# Antibody recognition of an archaeal acylphosphatase

The antibody Fv in this study covered a helix and the neighbouring strands of an archaeal acylphosphatase, a surface where lysines, arginines and acidic residues lay among leucines, valines and a methionine.

Target sequence: MKKSVRAYITGTVQGVFFREFIREKAEACGVKGYVRNLDDGRVEVWIEGNNKEVKEMLEACKEGPQHASIRRMDLLEEKYQGFKEFKVITI

Starting Fv: VH: QVQLVQSGAEVKKPGASVKVSCKAFGYTFTTYAIHWVRQAPGQGLEWVGWIVISLDLTNYAQKFQGRVTMTRDTSISTAYMELSRLRSDDTAVYYCARSDGTTYYFDIWGQGTMVTVSS VL: DIQMTQSPSSVSASVGDRVTIACRASESINNYLNWYQQRPGKAPQLLIYAASKLQSGVPSRFSGSGSGTDFTLTINSLQPEDFATYYCQQTRSLPFTFGGGTKLEIK

Folding the sequences together gives this model.
């Protein structure tokens, strides 16, 4: 069964290459979607995969890299979008 | 009609474990999170942790890390909290409460389960 | 962790009085602040979320205000059923901590 989840992560992570950490974990877990910084300082991660892959990816997000501080993670379940890759979105 | 119903009171000795259940009625169990909050006699409320039901994703307050496990069985709409290596200051009423995954206000609470830890 | 400090710890009041309860956060929590009422022997019940929004079914004599670090719960024209303990809770940052409570007693 495929799952699609948007996670909004609050913490002290935007200036510490957090998005690259997320991309590396997404590839390791085999999930698709994207990661991007938001103007309000949060990071948005969209995660698609099977139940196990999505759970593993969310656990990685919860832990974060060693020097990051994850203070809050808001989760929205979404309909399957059909992402074909995992992208880091830069603007 | 929407309610959370918890298992009955428990009396335990120090060093034992307790597993409290929280059964959901009247709503779609998998679209919410379940939080656990405890209240020692005559004291305030203390957040223990939460589980996102659909994702089986947990987070625990630091003081309980390593002693608490939160699980769920979606086939019977039931969440569980297991607290191990009990000590007398774990004596409290343990509540379950639901929230969504973003707003985190606890709109429905279980009736509470008294856990007494005494030698 | 974000510490939540409530004051006063208790207050005595009469039916019909206006009561204000304060809650202060150790750092900004924006409007991620909830208020709960707990009657003796009962589970807490949600009154106010997002600092100022009244939960469905809660009487309009309850109101919440504040943002950042300083918040208040106001009860206008106290009723007999309002004698209870009140808790604030922040949900800005894990762990989601509660204030120490304010017990509202009949004078």

Every structure and every reported effect on binding was a computational estimate rather than a measurement. Each trial made one substitution in the parent sequence, meaning the best design up to that point. Residues are numbered sequentially along each chain, not by an antibody convention.

## Trial 1: heavy-chain Y104H

Heavy-chain Y104, in CDR-H3, lay against target R72 and hydrogen-bonded to the backbone of target M73. Given histidine here, the variant was expected to fall far short of the parent sequence in binding. No reliable pose emerged. The shorter ring may have been unable to span both partners.

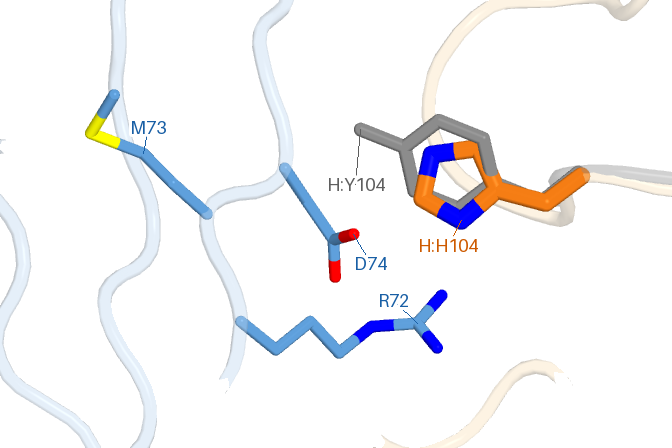
Heavy-chain Y104H overlaid on the parent pose near target R72, M73 and D74, with the old side chain gray, the new one orange and target residues blue. Each close-up shows one of several predicted models, with close polar atoms joined by dashes; the text goes by what most predictions agree on, which may be fewer bonds.

## Trial 2: heavy-chain S54D

Aspartate replaced heavy-chain S54, a CDR-H2 residue hydrogen-bonded to target E77. The prediction was simple: much weaker binding. The complex could not be placed with confidence, but a carboxylate would plausibly repel the glutamate to which serine had donated a hydrogen bond.

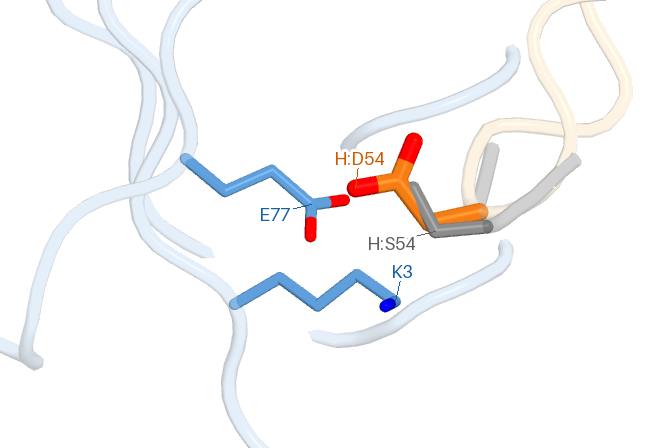
Heavy-chain S54D overlaid on the parent pose near target K3 and E77.

## Trial 3: light-chain L94S

Light-chain L94, in CDR-L3, shared a backbone-to-backbone hydrogen bond with target R71. The computed consequence of serine here was a large loss of binding. The pose was uncertain. Since serine offers the same backbone groups, leucine's hydrophobic bulk probably mattered.

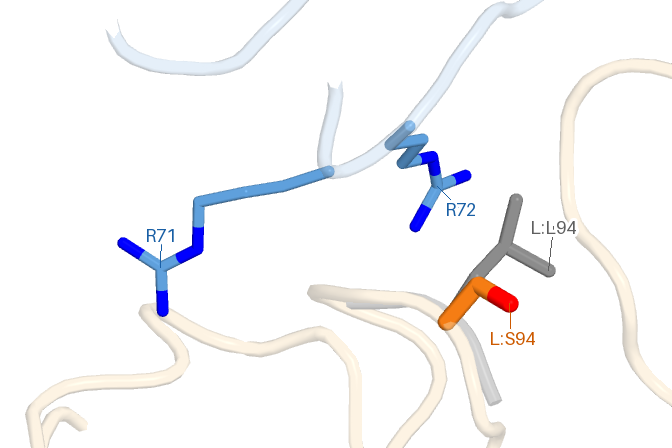
Light-chain L94S with target R71 and R72.

## Trial 4: heavy-chain D56Y

Heavy-chain D56, in CDR-H2, rested against target K55 and formed a salt bridge with it. Modelling suggested that tyrosine here greatly hindered recognition. No dependable structure resulted, although removing the charge that complemented the lysine was a likely cause.

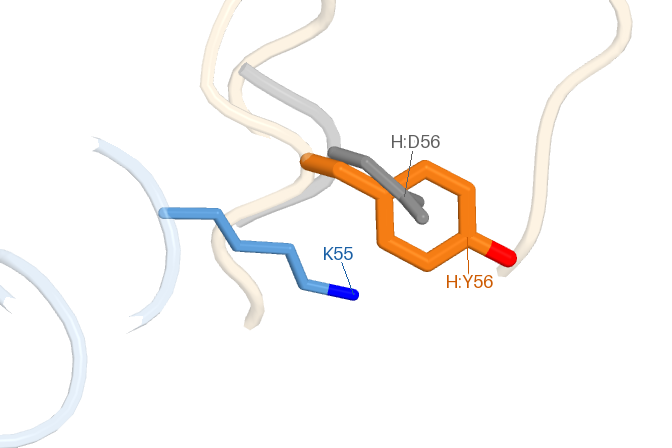
Heavy-chain D56Y overlaid on the parent pose near target K55.

## Trial 5: light-chain L94F

Phenylalanine replaced light-chain L94, the backbone partner of target R71. The substitution was predicted to enhance affinity and entered the parent sequence. F94 kept the backbone bond and added packing against target R72, while heavy-chain D56 lost its packing on target K55. Aromatic rings associate well with arginine, which may explain why phenylalanine outranked leucine and small, polar serine trailed both.

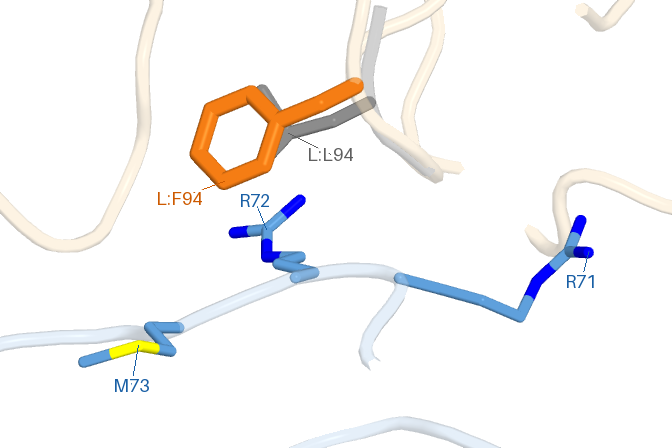
Light-chain L94F with target R71, R72 and M73.

## Trial 6: heavy-chain S54N

Heavy-chain S54 supplied a hydrogen bond to target E77. With asparagine in its place, binding was expected to fall well below that of the parent sequence. The geometry remained unresolved. Asparagine is neutral, so charge alone could not explain the losses here, and size may also have counted.

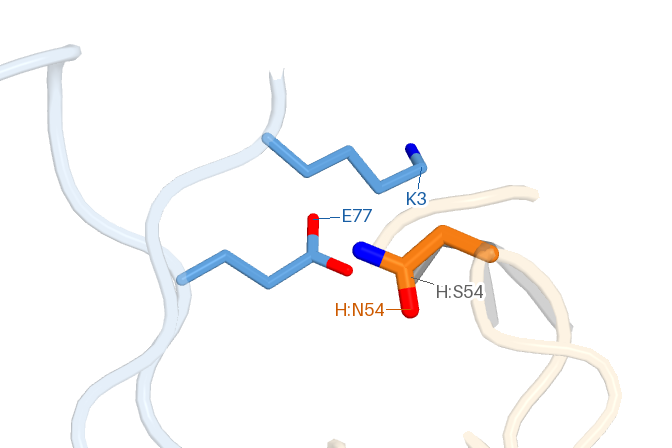
Heavy-chain S54N overlaid on the parent pose near target K3 and E77.

## Trial 7: heavy-chain T103Y

Tyrosine replaced heavy-chain T103, a CDR-H3 residue that only grazed target R72. In short, the variant was predicted to bind far worse. It had no trustworthy pose, and threonine's marginal contact did not explain the loss. The large ring perhaps disturbed the loop.

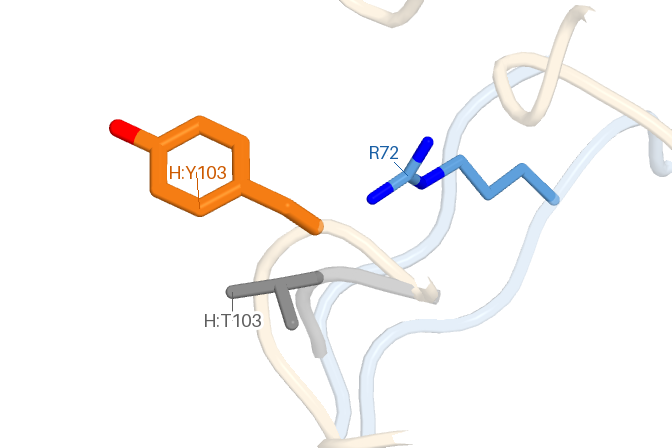
Heavy-chain T103Y overlaid on the parent pose near target R72.

## Trial 8: heavy-chain Y104L

Heavy-chain Y104, which engaged target R72 and the backbone of target M73, became leucine. The modelled consequence was a steep decline in binding. New contacts could not be assigned. Leucine has neither an aromatic face nor a hydroxyl, suggesting that hydrophobicity alone was insufficient.

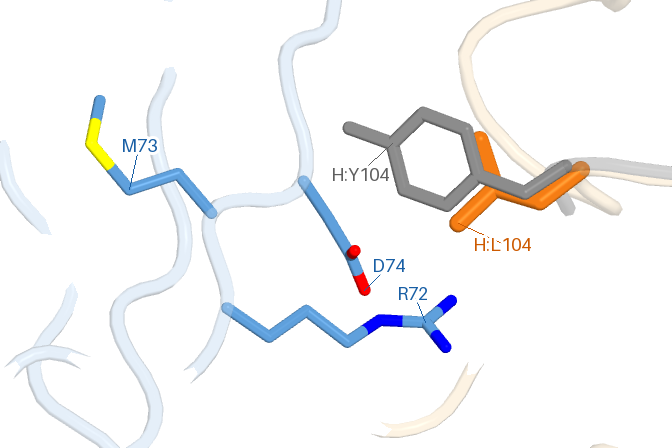
Heavy-chain Y104L overlaid on the parent pose near target R72, M73 and D74.

## Trial 9: heavy-chain S54G

Glycine removed the side chain through which heavy-chain S54 bonded to target E77. The model indicated severely impaired recognition and gave no firm pose. Together with aspartate and asparagine, glycine pointed to a need for a compact hydrogen-bond donor.

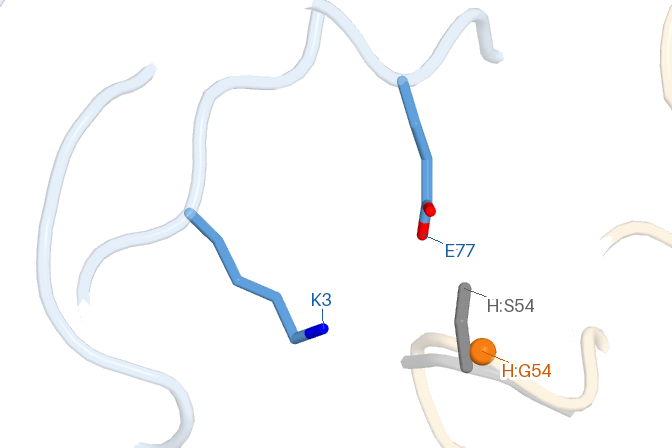
Heavy-chain S54G overlaid on the parent pose near target K3 and E77.

## Trial 10: light-chain Y32E

Light-chain Y32, in CDR-L1, leaned on target R72. Its substitution by glutamate was computed to be roughly neutral for affinity, and the parent sequence kept tyrosine. E32 formed a salt bridge with the same arginine, apparently trading packing for a charge pair of similar worth.

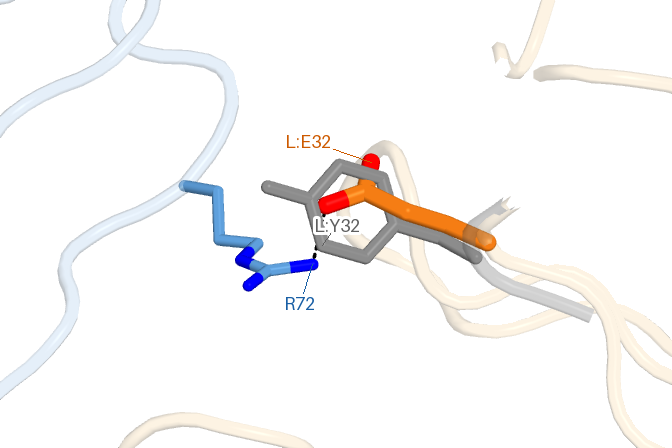
Light-chain Y32E with target R72.

## Trial 11: heavy-chain T58W

Heavy-chain T58, in CDR-H2, made a backbone hydrogen bond to target K62. Given tryptophan here, the variant was expected to lag far behind the parent sequence in binding. The bond persisted, so the contacts left the loss unexplained. The bulky indole may have strained its surroundings.

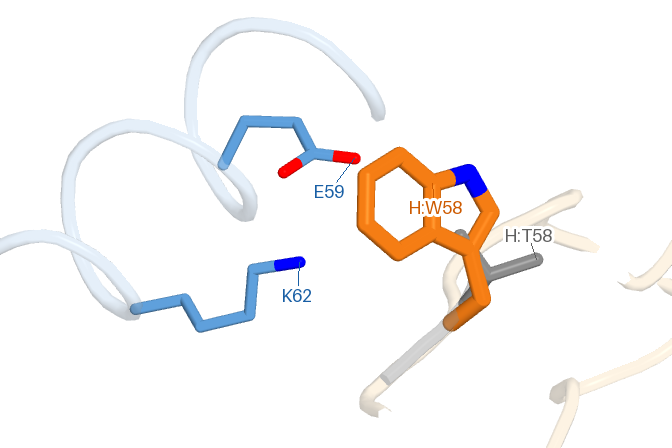
Heavy-chain T58W with target E59 and K62.

## Trial 12: heavy-chain Y104Q

Glutamine replaced heavy-chain Y104, the partner of target R72 and M73. The upshot was much poorer predicted binding, with no convincing pose. Like histidine and leucine, glutamine presumably could not combine a broad flat surface with a suitably placed hydrogen-bonding group.

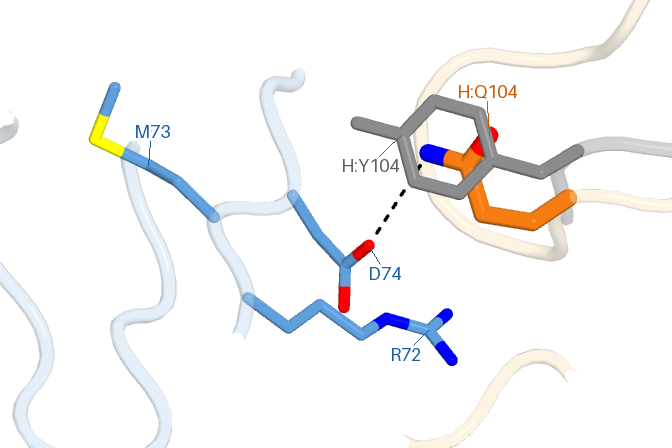
Heavy-chain Y104Q with target R72, M73 and D74.

## Trial 13: heavy-chain L57F

Heavy-chain L57, in CDR-H2, sat against L58 and E59 of the target helix. The computed effect of phenylalanine here was improved binding, and the substitution was carried forward. F57 retained those contacts and also reached target K62, M73 and L75, although heavy-chain L55 lost its packing on target K3. The larger ring probably filled the space between helix and strand more completely.

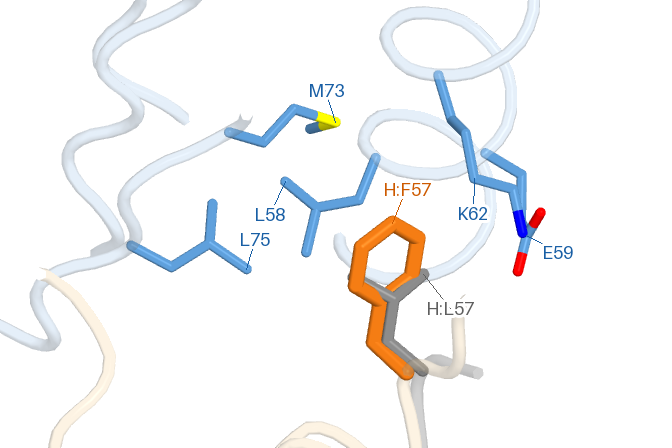
Heavy-chain L57F with target L58, E59, K62, M73 and L75.

## Trial 14: light-chain T91I

Light-chain T91, in CDR-L3, hydrogen-bonded through its backbone to target R72. Modelling suggested that isoleucine left recognition about the same, and threonine was retained. I91 made the same bond, consistent with a contact that depended little on the side chain.

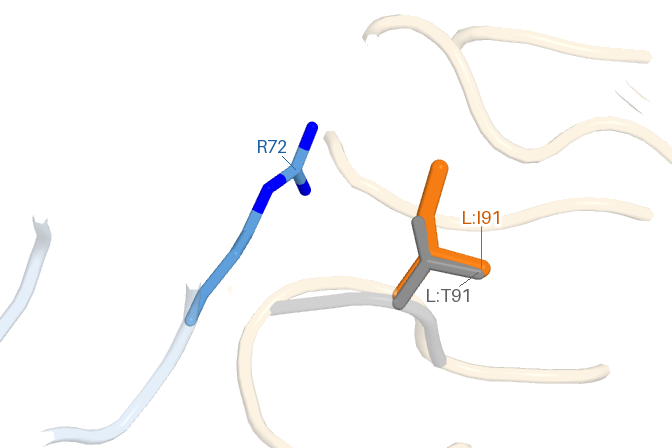
Light-chain T91I with target R72.

## Trial 15: light-chain R92F

Light-chain R92, in CDR-L3, held its positive charge close to that of target R71. Phenylalanine here was predicted to raise affinity and joined the parent sequence. F92 only brushed target R71 and R72, while heavy-chain L55 regained its packing on target K3. With so little direct contact, relief of charge repulsion was a likelier explanation than the ring's own packing.

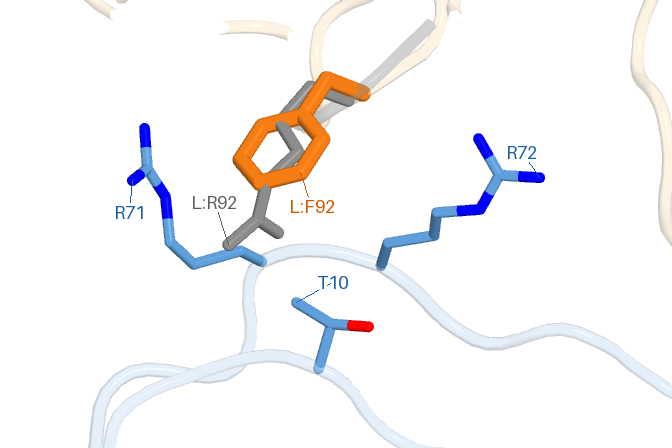
Light-chain R92F with target T10, R71 and R72.

## Trial 16: heavy-chain G101P

Heavy-chain G101, in CDR-H3, shared a backbone-to-backbone hydrogen bond with target L75. Given proline here, the variant was expected to surpass the parent sequence in binding, and so replaced it. The bond survived, and heavy-chain L55 gained packing against target L75 and E77. Proline lacks an amide hydrogen but can still accept a bond through its carbonyl, and its ring may have steadied the loop in the bound shape.

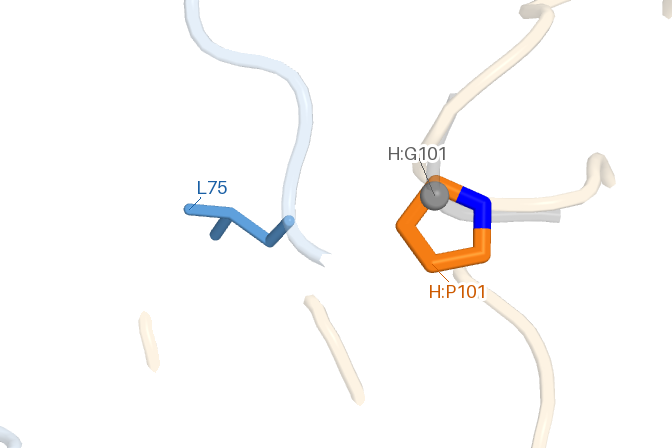
Heavy-chain G101P with target L75.

## Trial 17: light-chain S93R

Arginine replaced light-chain S93, a CDR-L3 residue that both touched and hydrogen-bonded to target R71. Put plainly, predicted binding was far weaker. R93 still lay against that arginine, but the hydrogen bond disappeared. So did the salt bridge from light-chain E27 to target R71 and the packing of heavy-chain L55 on target K3. A long, like-charged side chain probably disrupted the polar network around the target arginine.

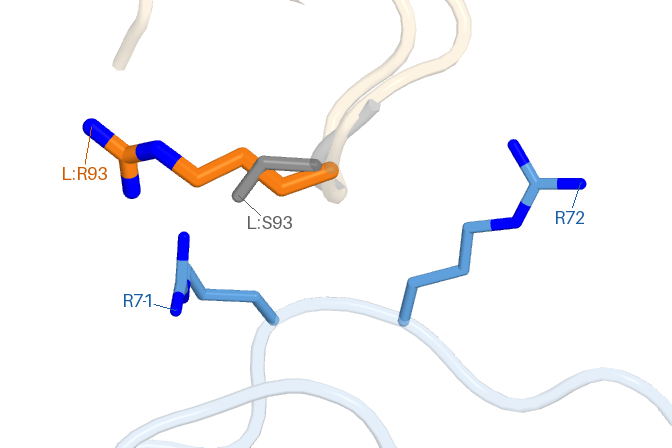
Light-chain S93R with target R71 and R72.

## The resulting design

The best design combined heavy-chain L57F and G101P with light-chain R92F and L94F. It was predicted to bind far better than the starting Fv, and its interface was modelled with confidence.

Final Fv: VH: QVQLVQSGAEVKKPGASVKVSCKAFGYTFTTYAIHWVRQAPGQGLEWVGWIVISLDFTNYAQKFQGRVTMTRDTSISTAYMELSRLRSDDTAVYYCARSDPTTYYFDIWGQGTMVTVSS VL: DIQMTQSPSSVSASVGDRVTIACRASESINNYLNWYQQRPGKAPQLLIYAASKLQSGVPSRFSGSGSGTDFTLTINSLQPEDFATYYCQQTFSFPFTFGGGTKLEIK

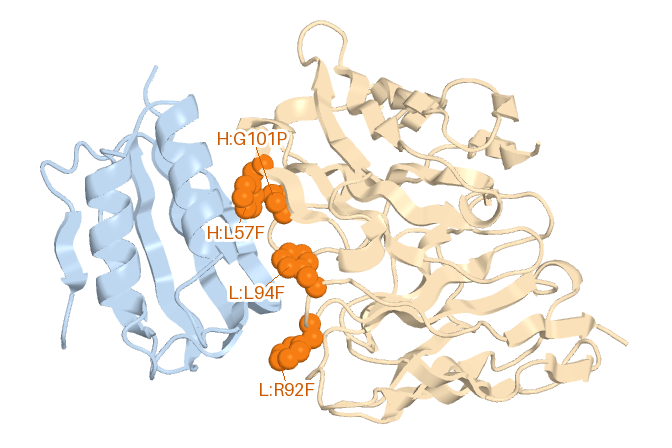
The whole final complex, with the target pale blue, the binder pale orange and side chains that differ from the start as orange spheres.

## What the target asked of a binder

Along the target helix, the predictions favored phenylalanine at heavy-chain 57, reaching across to the strand, and aspartate at heavy-chain 56, opposite target K55. Along the strands, they favored a small hydroxyl at heavy-chain 54 for target E77, proline at heavy-chain 101 beside target L75, and tyrosine at heavy-chain 104 for target R72 and the backbone of target M73.

Around target R71 and R72, they favored phenylalanines at light-chain 92 and 94, with light-chain S93 and E27 as polar partners. Light-chain 32 accepted tyrosine or glutamate, and light-chain 91 threonine or isoleucine.

The predictions disfavored positive charge near target R71, large aromatic residues at heavy-chain 56, 58 and 103, serine at light-chain 94, and every tested replacement of heavy-chain S54 or Y104.